# Designing a minibinder against a GGDEF domain

A surface that combines an exposed β-strand edge with charged helices poses a mixed chemical problem. A binder has to satisfy backbone hydrogen bonds, cover nonpolar patches and accommodate nearby charges, all in one pose. Here that surface belonged to a GGDEF domain-containing protein from Intestinimonas butyriciproducens, and the binder was an 80-residue miniprotein. All structures and binding changes below came from a model's predictions, not from measurements.

Target sequence: MILAAVYVGCMVMISIEQEKNRISIQRELEKQHFQVEALTDSLTGVGNRQAFQQMMDTLAGEGPEPEYSMSILDLDNFKEVNDTQGHMQGERYLRELGNVLQKTRLGAAYRFGGDEFCILFRSRTKSQLCEACQDIQHSFSEATLSRELEQVTISFGVAVHQPGVGPAELLRRADTALYQAKKARGSICFCQA

Starting binder: PPPPMSPEGRRLMDQIDRVLDRMEARRANPGGLDPAERRALDAADKARLRELMARLPPELGNIVIVLPDDGGPLTPDRRR

The two are predicted to dock like this:
């Protein structure tokens, strides 16, 4: 009698603990799902501005020898695309660029808003960065052609990794380089320290 | 869009990268060189960069390089 009551009590306690664990795991999975949605640009599938800020904060904490480069890019004449083809057609260009950026496997991509994106590259030489940007340009041209969209070029500003240069300064250099790239349109501009 | 980078284009970009690295190393470690000597080496390296940029094949015709010391962006030679 007493031994059977203790056994049943232990089984009930085990069952309660298992249900608590299941609920805790379920809530953690739901939390992770909401966090992913909060960090993803819904139109393009790349990281959003919040994800970009988290990446920047992480890089700032990595210490004195980071090995990363940054590129800021945008679509040439995108305002004209929206003005002449409509906002809905402009979104098709952004979706195709997002698809290209997700498939490159060359770096993590983020959308700031509008037609501006950032790419974080790890452990790449200048030749490899140049090739990566050209691959994006080529893939985007093929994607827009296959969708029967007009050709739109991409300008890149690239800031190459340097010892002692933090992520905020690297981003500023990438932005300066992008400004130069847009003067020629479809250019890949490297800002040397 | 330009075609993919050729083996020759990659080789030229690697040479450009080496010249840029040399210029950066000289700038970061200014000891040991007289200022006129530094200017002469910098000028020679800039001339080398212009020569290499001018030889870039068409698929690299959209490459631009900005140097920190003011000289304006370097572009492939377009025959002025």
């Amino acid at each position: 009698m007493i031994l059977a009551a203790v056994y049943v009590g232990c089984m009930v306690m085990i069952s309660i603990e298992q249900e608590k664990n299941r609920i805790s795991i379920q809530r953690e999975l739901e939390k992770q799902h909401f966090q992913v949605e909060a960090l993803t640009d819904s139109l393009t599938g790349v990281g959003n501005r919040q994800a970009f800020q988290q990446m920047m904060d992480t890089l700032a904490g990595e210490g004195p020898e980071p090995e990363y480069s940054m590129s800021i890019l945008d679509l040439d004449n995108f305002k004209e695309v929206n003005d002449t083809q409509g906002h809905m057609q402009g979104e098709r260009y952004l979706r195709e660029l997002g698809n290209v950026l997700q498939k490159t496997r060359l770096g993590a991509a983020y959308r700031f808003g509008g037609d501006e994106f950032c790419i974080l590259f790890r452990s790449r030489t200048k030749s490899q960065l140049c090739e990566a940007c050209q691959d994006i340009q080529h893939s985007f041209s093929e994607a827009t052609l296959s969708r029967e969209l007009e050709q739109v070029t991409i300008s890149f500003g690239v800031a190459v990794h340097q010892p002692g240069v933090g992520p905020a300064e690297l981003l500023r250099r990438a932005d300066t380089a992008l400004y130069q790239a847009k003067k020629a349109r479809g250019s890949i501009c490297f800002c040397q320290a | 869009p330009p075609p993919p980078m050729s083996p020759e284009g990659r080789r030229l970009m690697d040479q450009i990268d080496r010249v840029l690295d040399r210029m950066e190393a000289r700038r970061a470690n200014p000891g040991g060189l007289d200022p006129a000597e530094r200017r002469a080496l910098d000028a020679a390296d800039k001339a080398r960069l212009r020569e290499l940029m001018a030889r870039l094949p068409p698929e690299l015709g959209n490459i631009v390089i900005v140097l920190p010391d003011d000289g304006g962006p370097l572009t492939p030679d377009r025959r002025r």

Residues numbered up to 80 are the binder's, and those above 120 are the target's. Initially, the binder's first strand paired with target I188, F190 and Q192, while its first helix lay across K126, S127 and C130. Each step mutated the reference, meaning the best design up to that point.

Step 1. R10→Q with L60→N was predicted to be strongly deleterious. R10, in the first helix, had formed a salt bridge with E131, while loop residue L60 only grazed C130 and Q134. The variant could not be placed reliably on the target. Glutamine removed a charge, and asparagine may have disturbed nonpolar packing within the binder, but their effects could not be separated.

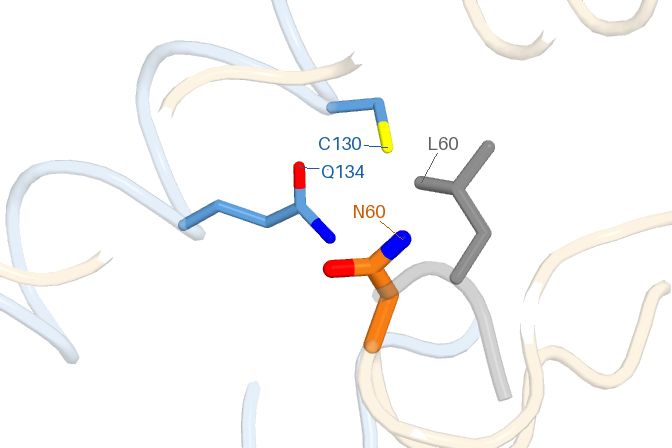
L60→N near C130 and Q134, with the variant laid onto the earlier pose, the old side chain gray, the new one orange and target residues blue. Only one of the repeated predictions is pictured each time, with dashes for its possible hydrogen bonds; only those that persist from model to model count as bonds in the text.

Step 2. V66→Y with P68→E made binding more likely, by the model, and became the reference. Tyrosine kept the strand's backbone bonds to F190 and Q192 and extended its packing from Q180 to T176 and C191. Just past the strand, P68 had rested on Q192 and A193. Glutamate formed a salt bridge with R172 and a backbone bond with Q192, plausibly helped by the amide hydrogen that proline lacks. Either mutation could have supplied the gain.

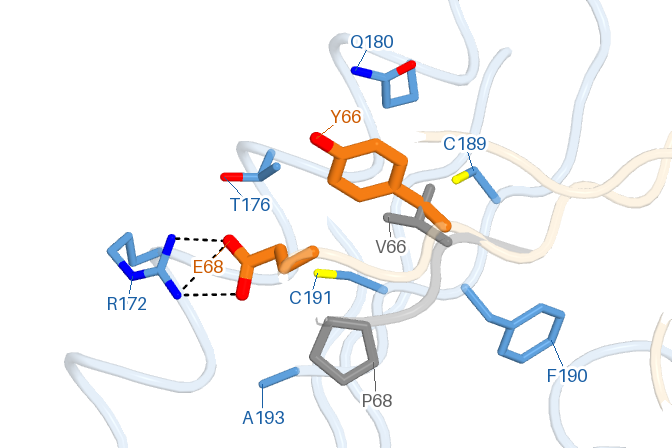
V66→Y and P68→E with target R172, T176, Q180, F190 and C191.

Step 3. By the model, D17→F, I63→R and I65→V left the binder far less likely to bind. No dependable pose emerged. Helix residue D17 had paired with K126, while on the strand I63 had packed against C130, I188 and F190, and I65 against F190. Forcing arginine's charge into that nonpolar patch was a plausible cause, though not an isolated one.

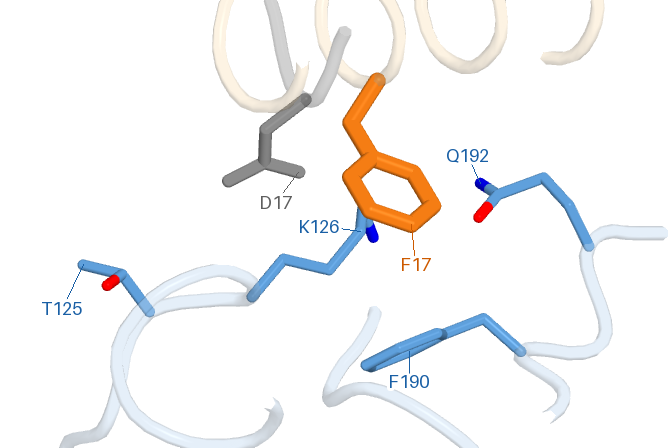
D17→F near target K126, F190 and Q192, with the variant laid onto the earlier pose.

Step 4. R10→K and L20→E, both in the first helix, were predicted to be beneficial and were carried forward. Leucine had packed on K126 and Q192; glutamate kept the Q192 contact and formed a salt bridge with K126. K10 gave up the E131 salt bridge and merely brushed S127, and D14 lost its hydrogen bond to S127. Matching the charge of K126 may have outweighed those losses.

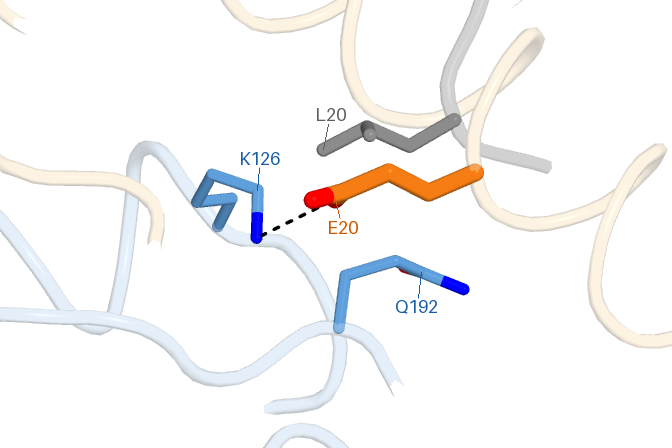
L20→E with target K126 and Q192.

Step 5. The combination of P1→G, I16→A and E68→K was strongly deleterious in the prediction. The terminal residue made little contact either way, but alanine lost the helix's I16 packing on K126. K68 kept the backbone bond to Q192 while losing the R172 salt bridge and bringing a positive charge near R173, which probably added repulsion.

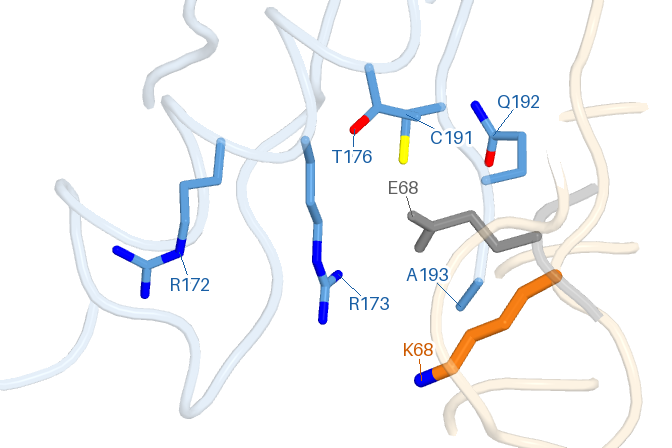
E68→K with target R172, R173 and Q192.

Step 6. P1→S, N62→D and L67→M made binding much less likely, by the model. P1 had been peripheral, and L67 had packed on Q192. N62, in the loop entering the strand, had hydrogen-bonded to Q137 and the backbones of G186 and I188. Aspartate cannot donate a side-chain hydrogen bond as asparagine does, a possible explanation that the variant's uncertain pose left unconfirmed.

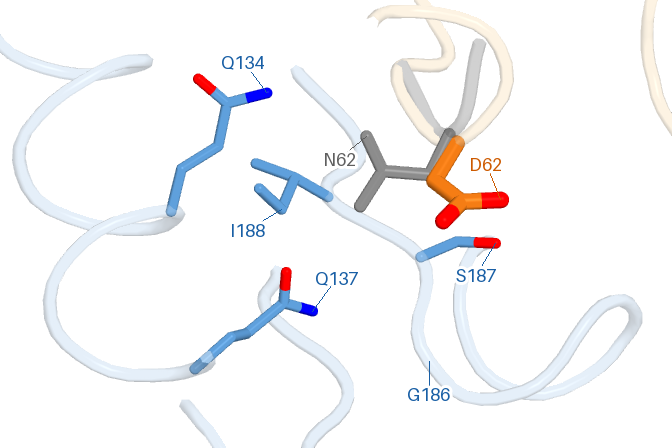
N62→D with target Q134, Q137, G186 and I188.

Step 7. For D17→W, E59→R and E68→R, the predicted effect was severely deleterious, and the model found no convincing pose. D17 had bonded to the backbone of K126, loop residue E59 had made a backbone-mediated bond to Q134, and E68 had paired with R172. Removing these acids while adding arginines probably suited the basic parts of the site poorly.

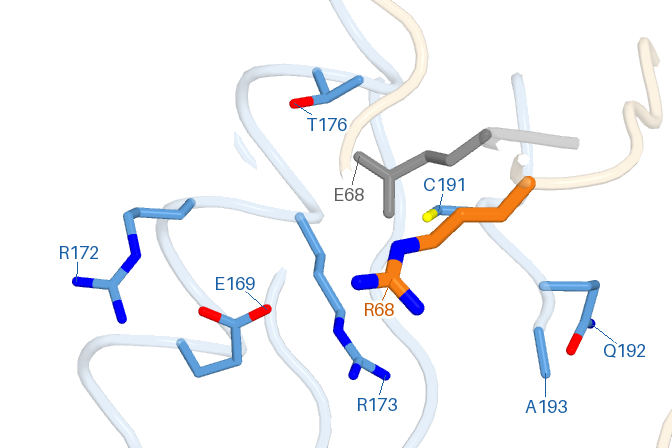
E68→R with target E169, R172, R173 and Q192.

Step 8. With M13→W, D17→Y and E24→Q, the design was far less likely to bind, by the model. Tryptophan actually extended the helix's contacts, adding C130, F190 and a bond to the K126 backbone. However, Y17 lost its own bond to that backbone, Q24 lost the salt bridge E24 had made with R173, and I16 came off K126. The extra aromatic packing apparently did not compensate.

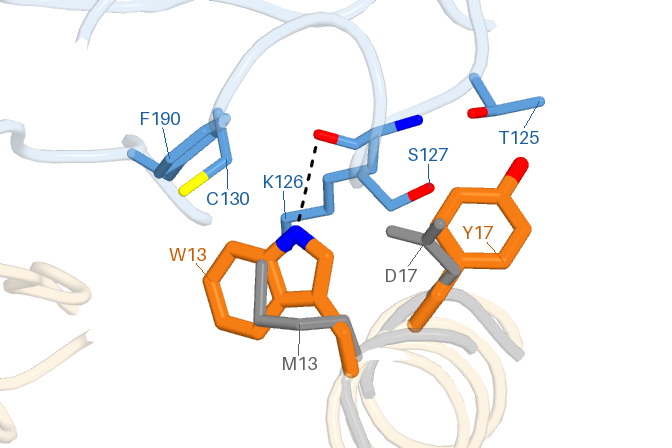
M13→W and D17→Y with target K126, S127, C130 and F190.

Step 9. P4→R together with A28→Q was predicted to be beneficial, giving a new reference. Neither position had held a steady target contact. R4, in the N-terminal loop, now formed a salt bridge with D135, while Q28, late in the first helix, bonded to the P163 backbone and packed on G164. E24 also gained a hydrogen bond to Q192. Longer polar side chains seemed to extend the interface at its margins.

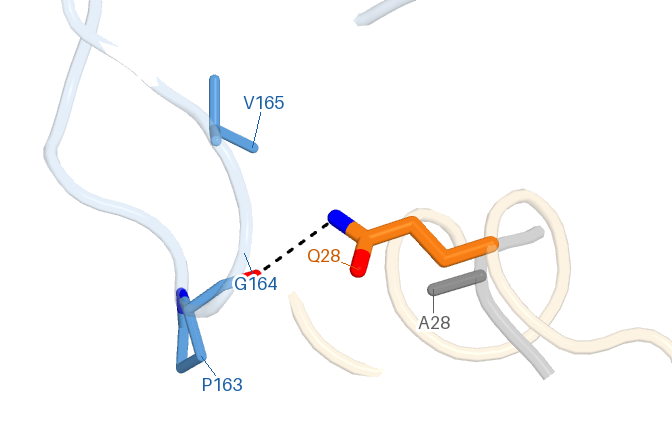
A28→Q with target P163, G164 and V165.

Step 10. The model rated D14→V with Y66→N as strongly deleterious. D14 had made only a glancing contact with S127, whereas Y66 had covered T176 and Q180 from the paired strand. The variant had no trustworthy pose. Asparagine, being small, polar and a poor strand former, was the more natural suspect.

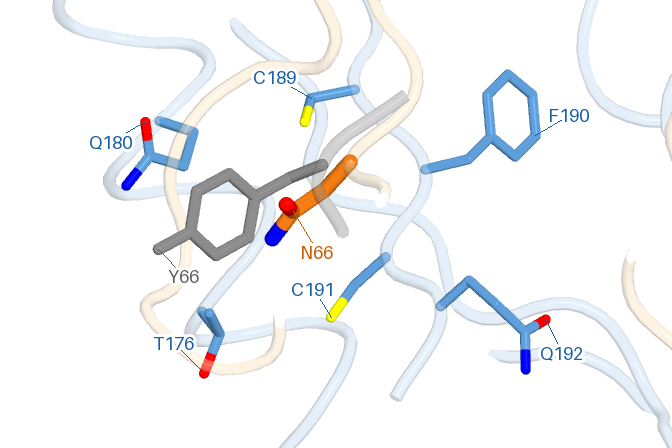
Y66→N near target T176, Q180 and F190, with the variant laid onto the earlier pose.

Step 11. E24→T with E68→P made binding less likely, by the model. Threonine still touched Q162 but lost the R173 salt bridge and the Q192 hydrogen bond. Proline still touched C191 but lost the R172 salt bridge and the backbone bond to Q192. Both mutations thus loosened the hold around the target's arginines and terminal strand, probably explaining the decline.

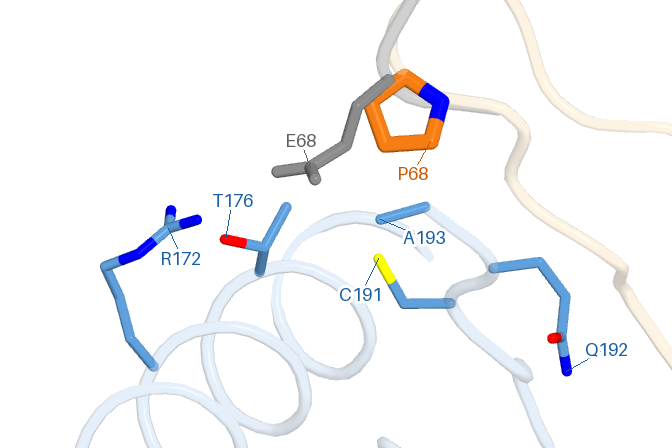
E68→P with target R172, C191 and Q192.

Step 12. E20→K and L60→A were together predicted to be highly deleterious, with no reliable placement on the target. Lysine replaced the salt-bridge partner of K126 with a like charge, an obvious potential cost. Yet L60, despite its minimal target contact, had also been mutated in step 1, so a role in supporting the binder's fold remained possible.

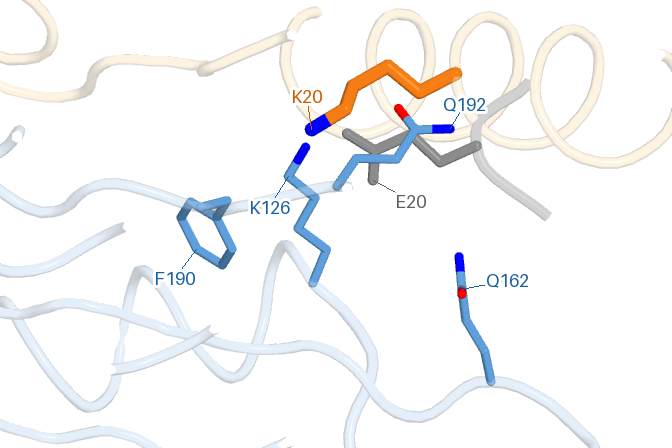
E20→K with target K126, Q162 and Q192.

Step 13. After M13→L, P73→T and R78→A, the binder was more likely to bind, by the model, and this version became the reference. Leucine retained methionine's packing on K126 and S127 and added C130, although M5 left C130. N62 gained a hydrogen bond to Q134. T73, in the second strand, only skimmed Q180, and position 78 stayed clear of the target. The contacts pointed to leucine without proving it responsible.

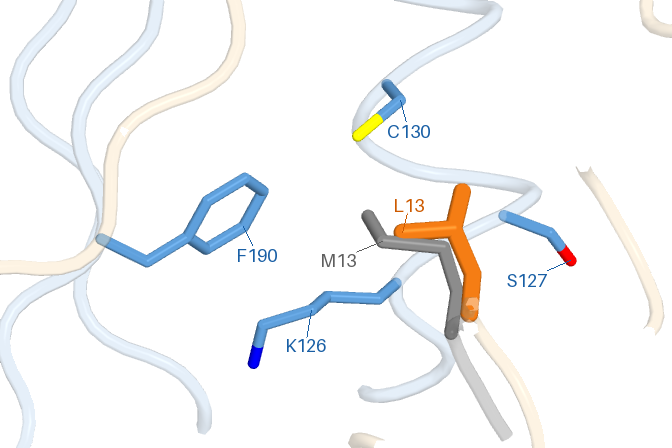
M13→L with target K126, S127, C130 and F190.

Step 14. A strongly deleterious prediction followed E20→D with I63→A. Aspartate preserved the K126 salt bridge and the Q192 contact. Alanine, however, abandoned the packing on C130, I188 and F190, scarcely reaching C189, and E24 lost R173. Leaving the nonpolar patch uncovered was the likeliest cause.

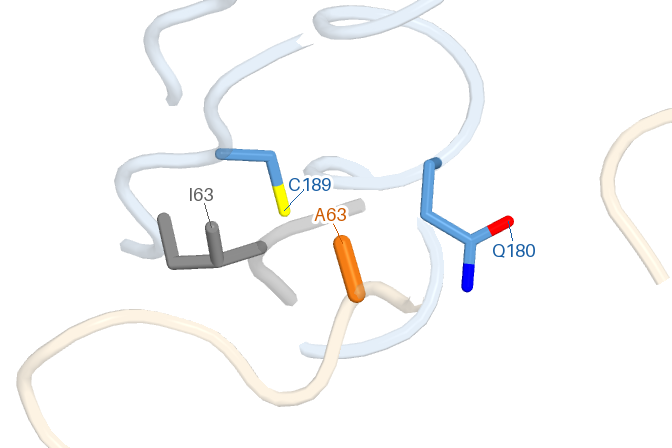
I63→A with target Q180 and C189, the old binder laid onto the new pose.

Step 15. D14→S with E68→M was predicted to be about neutral, so the reference stood. Serine lost only faint contacts with T125 and S127. Methionine gave up the R172 salt bridge but kept the backbone bond and packed on R173, C191, Q192 and A193, while E24 lost its salt bridge. Broader packing could apparently substitute for charge pairing here.

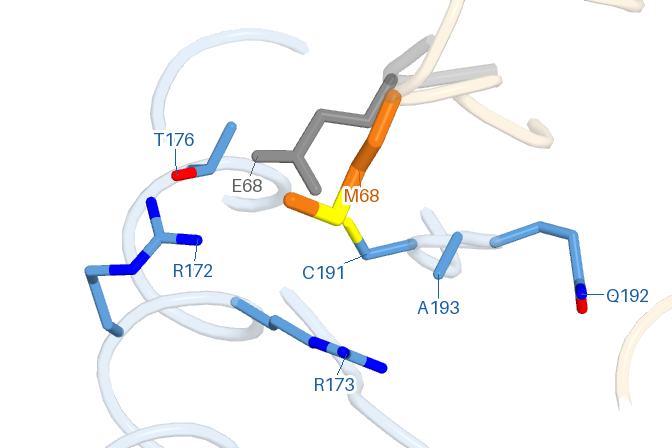
E68→M with target R172, R173, C191, Q192 and A193.

Step 16. E59→Q with E68→L left binding far less likely, by the model. Q59 lost the bond to Q134. Leucine kept the backbone bond and packed on R173 and C191, but lacked both glutamate's salt bridge and methionine's reach to A193. The I16 packing and E24 salt bridge also disappeared. These scattered losses did not clearly explain so large a drop.

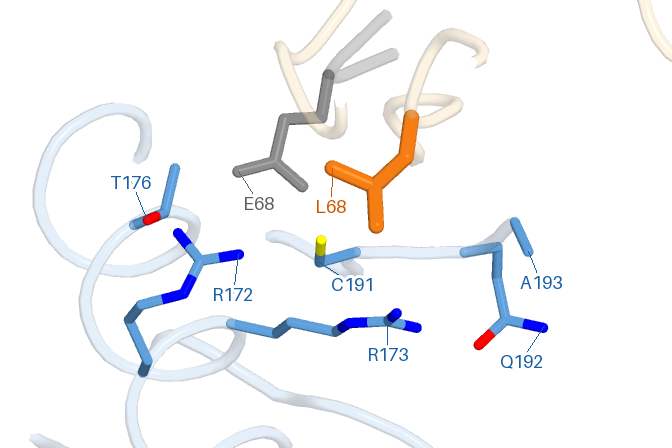
E68→L with target R172, R173, C191 and A193.

Step 17. E20→K, E24→K and E68→Q were predicted to be severely deleterious as a set. The glutamates had paired with K126, R173 and R172, respectively, and without them the model could not settle on a pose. Lysines facing this basic surface probably turned attraction into repulsion.

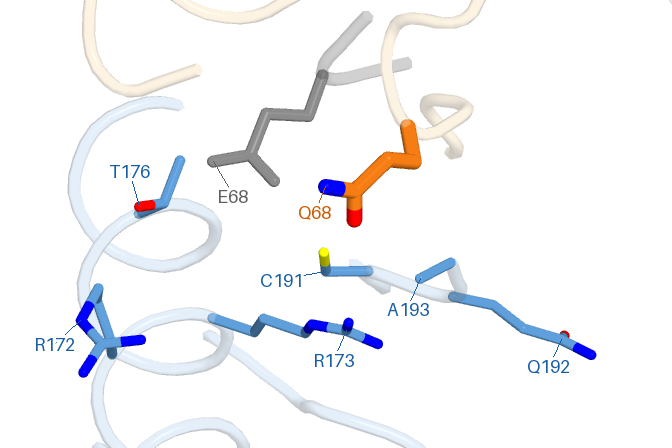
E68→Q with target R172, R173 and Q192.

Step 18. With L13→M, V64→H and Y66→I, binding was again much less likely, by the model. Methionine lost the C130 contact, while H64 kept valine's strand pairing and its packing on C189. I66 still packed on T176 and Q180, adding A177 and C189, but lost the backbone bond to Q192. E24 also lost R173. The strand pairing may have frayed, though no single mutation could be blamed.

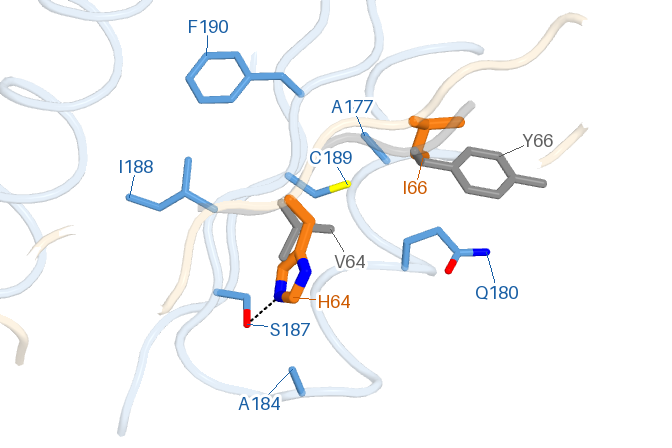
Y66→I and V64→H with target A177, Q180, I188, C189 and F190.

The best design overall was the one from step 13, carrying P4→R, R10→K, M13→L, L20→E, A28→Q, V66→Y, P68→E, P73→T and R78→A. By the model, it was far more likely to bind than the starting design, and its interface was predicted with confidence.

Final binder: PPPRMSPEGKRLLDQIDRVEDRMEARRQNPGGLDPAERRALDAADKARLRELMARLPPELGNIVIYLEDDGGTLTPDARR

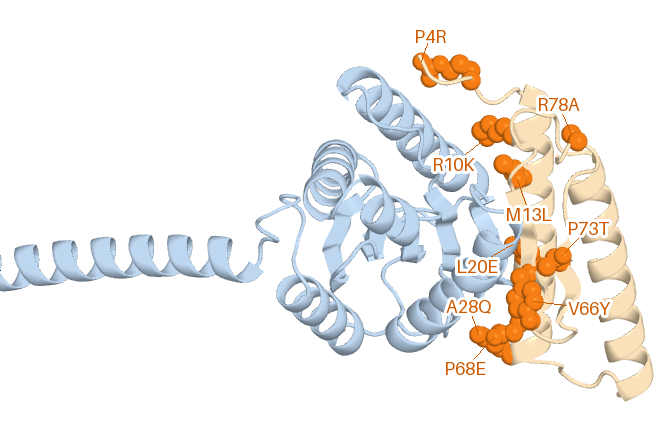
The final complex, with the target pale blue, the binder pale orange and side chains that differ from the start as orange spheres.

Mutations always came in groups, so the preferences at individual positions remain inferences. The predictions favored a binder strand paired continuously with target I188, F190 and Q192, using the backbones of N62, V64, Y66 and E68. They favored asparagine at 62 for hydrogen bonding, a substantial nonpolar residue such as isoleucine at 63 over C130, I188 and F190, and tyrosine at 66 over T176 and Q180. On the helix, they favored leucine at 13 against C130, acids at 17 and 20 around K126, glutamate at 24 toward R173, and a polar reach from 28 to the P163 backbone. At 68, glutamate suited R172, with methionine a tolerated alternative.

The predictions disfavored positive charges at 20, 24 or 68, aromatics at 17, a small or charged residue at 63, and proline at 68, where the strand pairing called for a free backbone amide.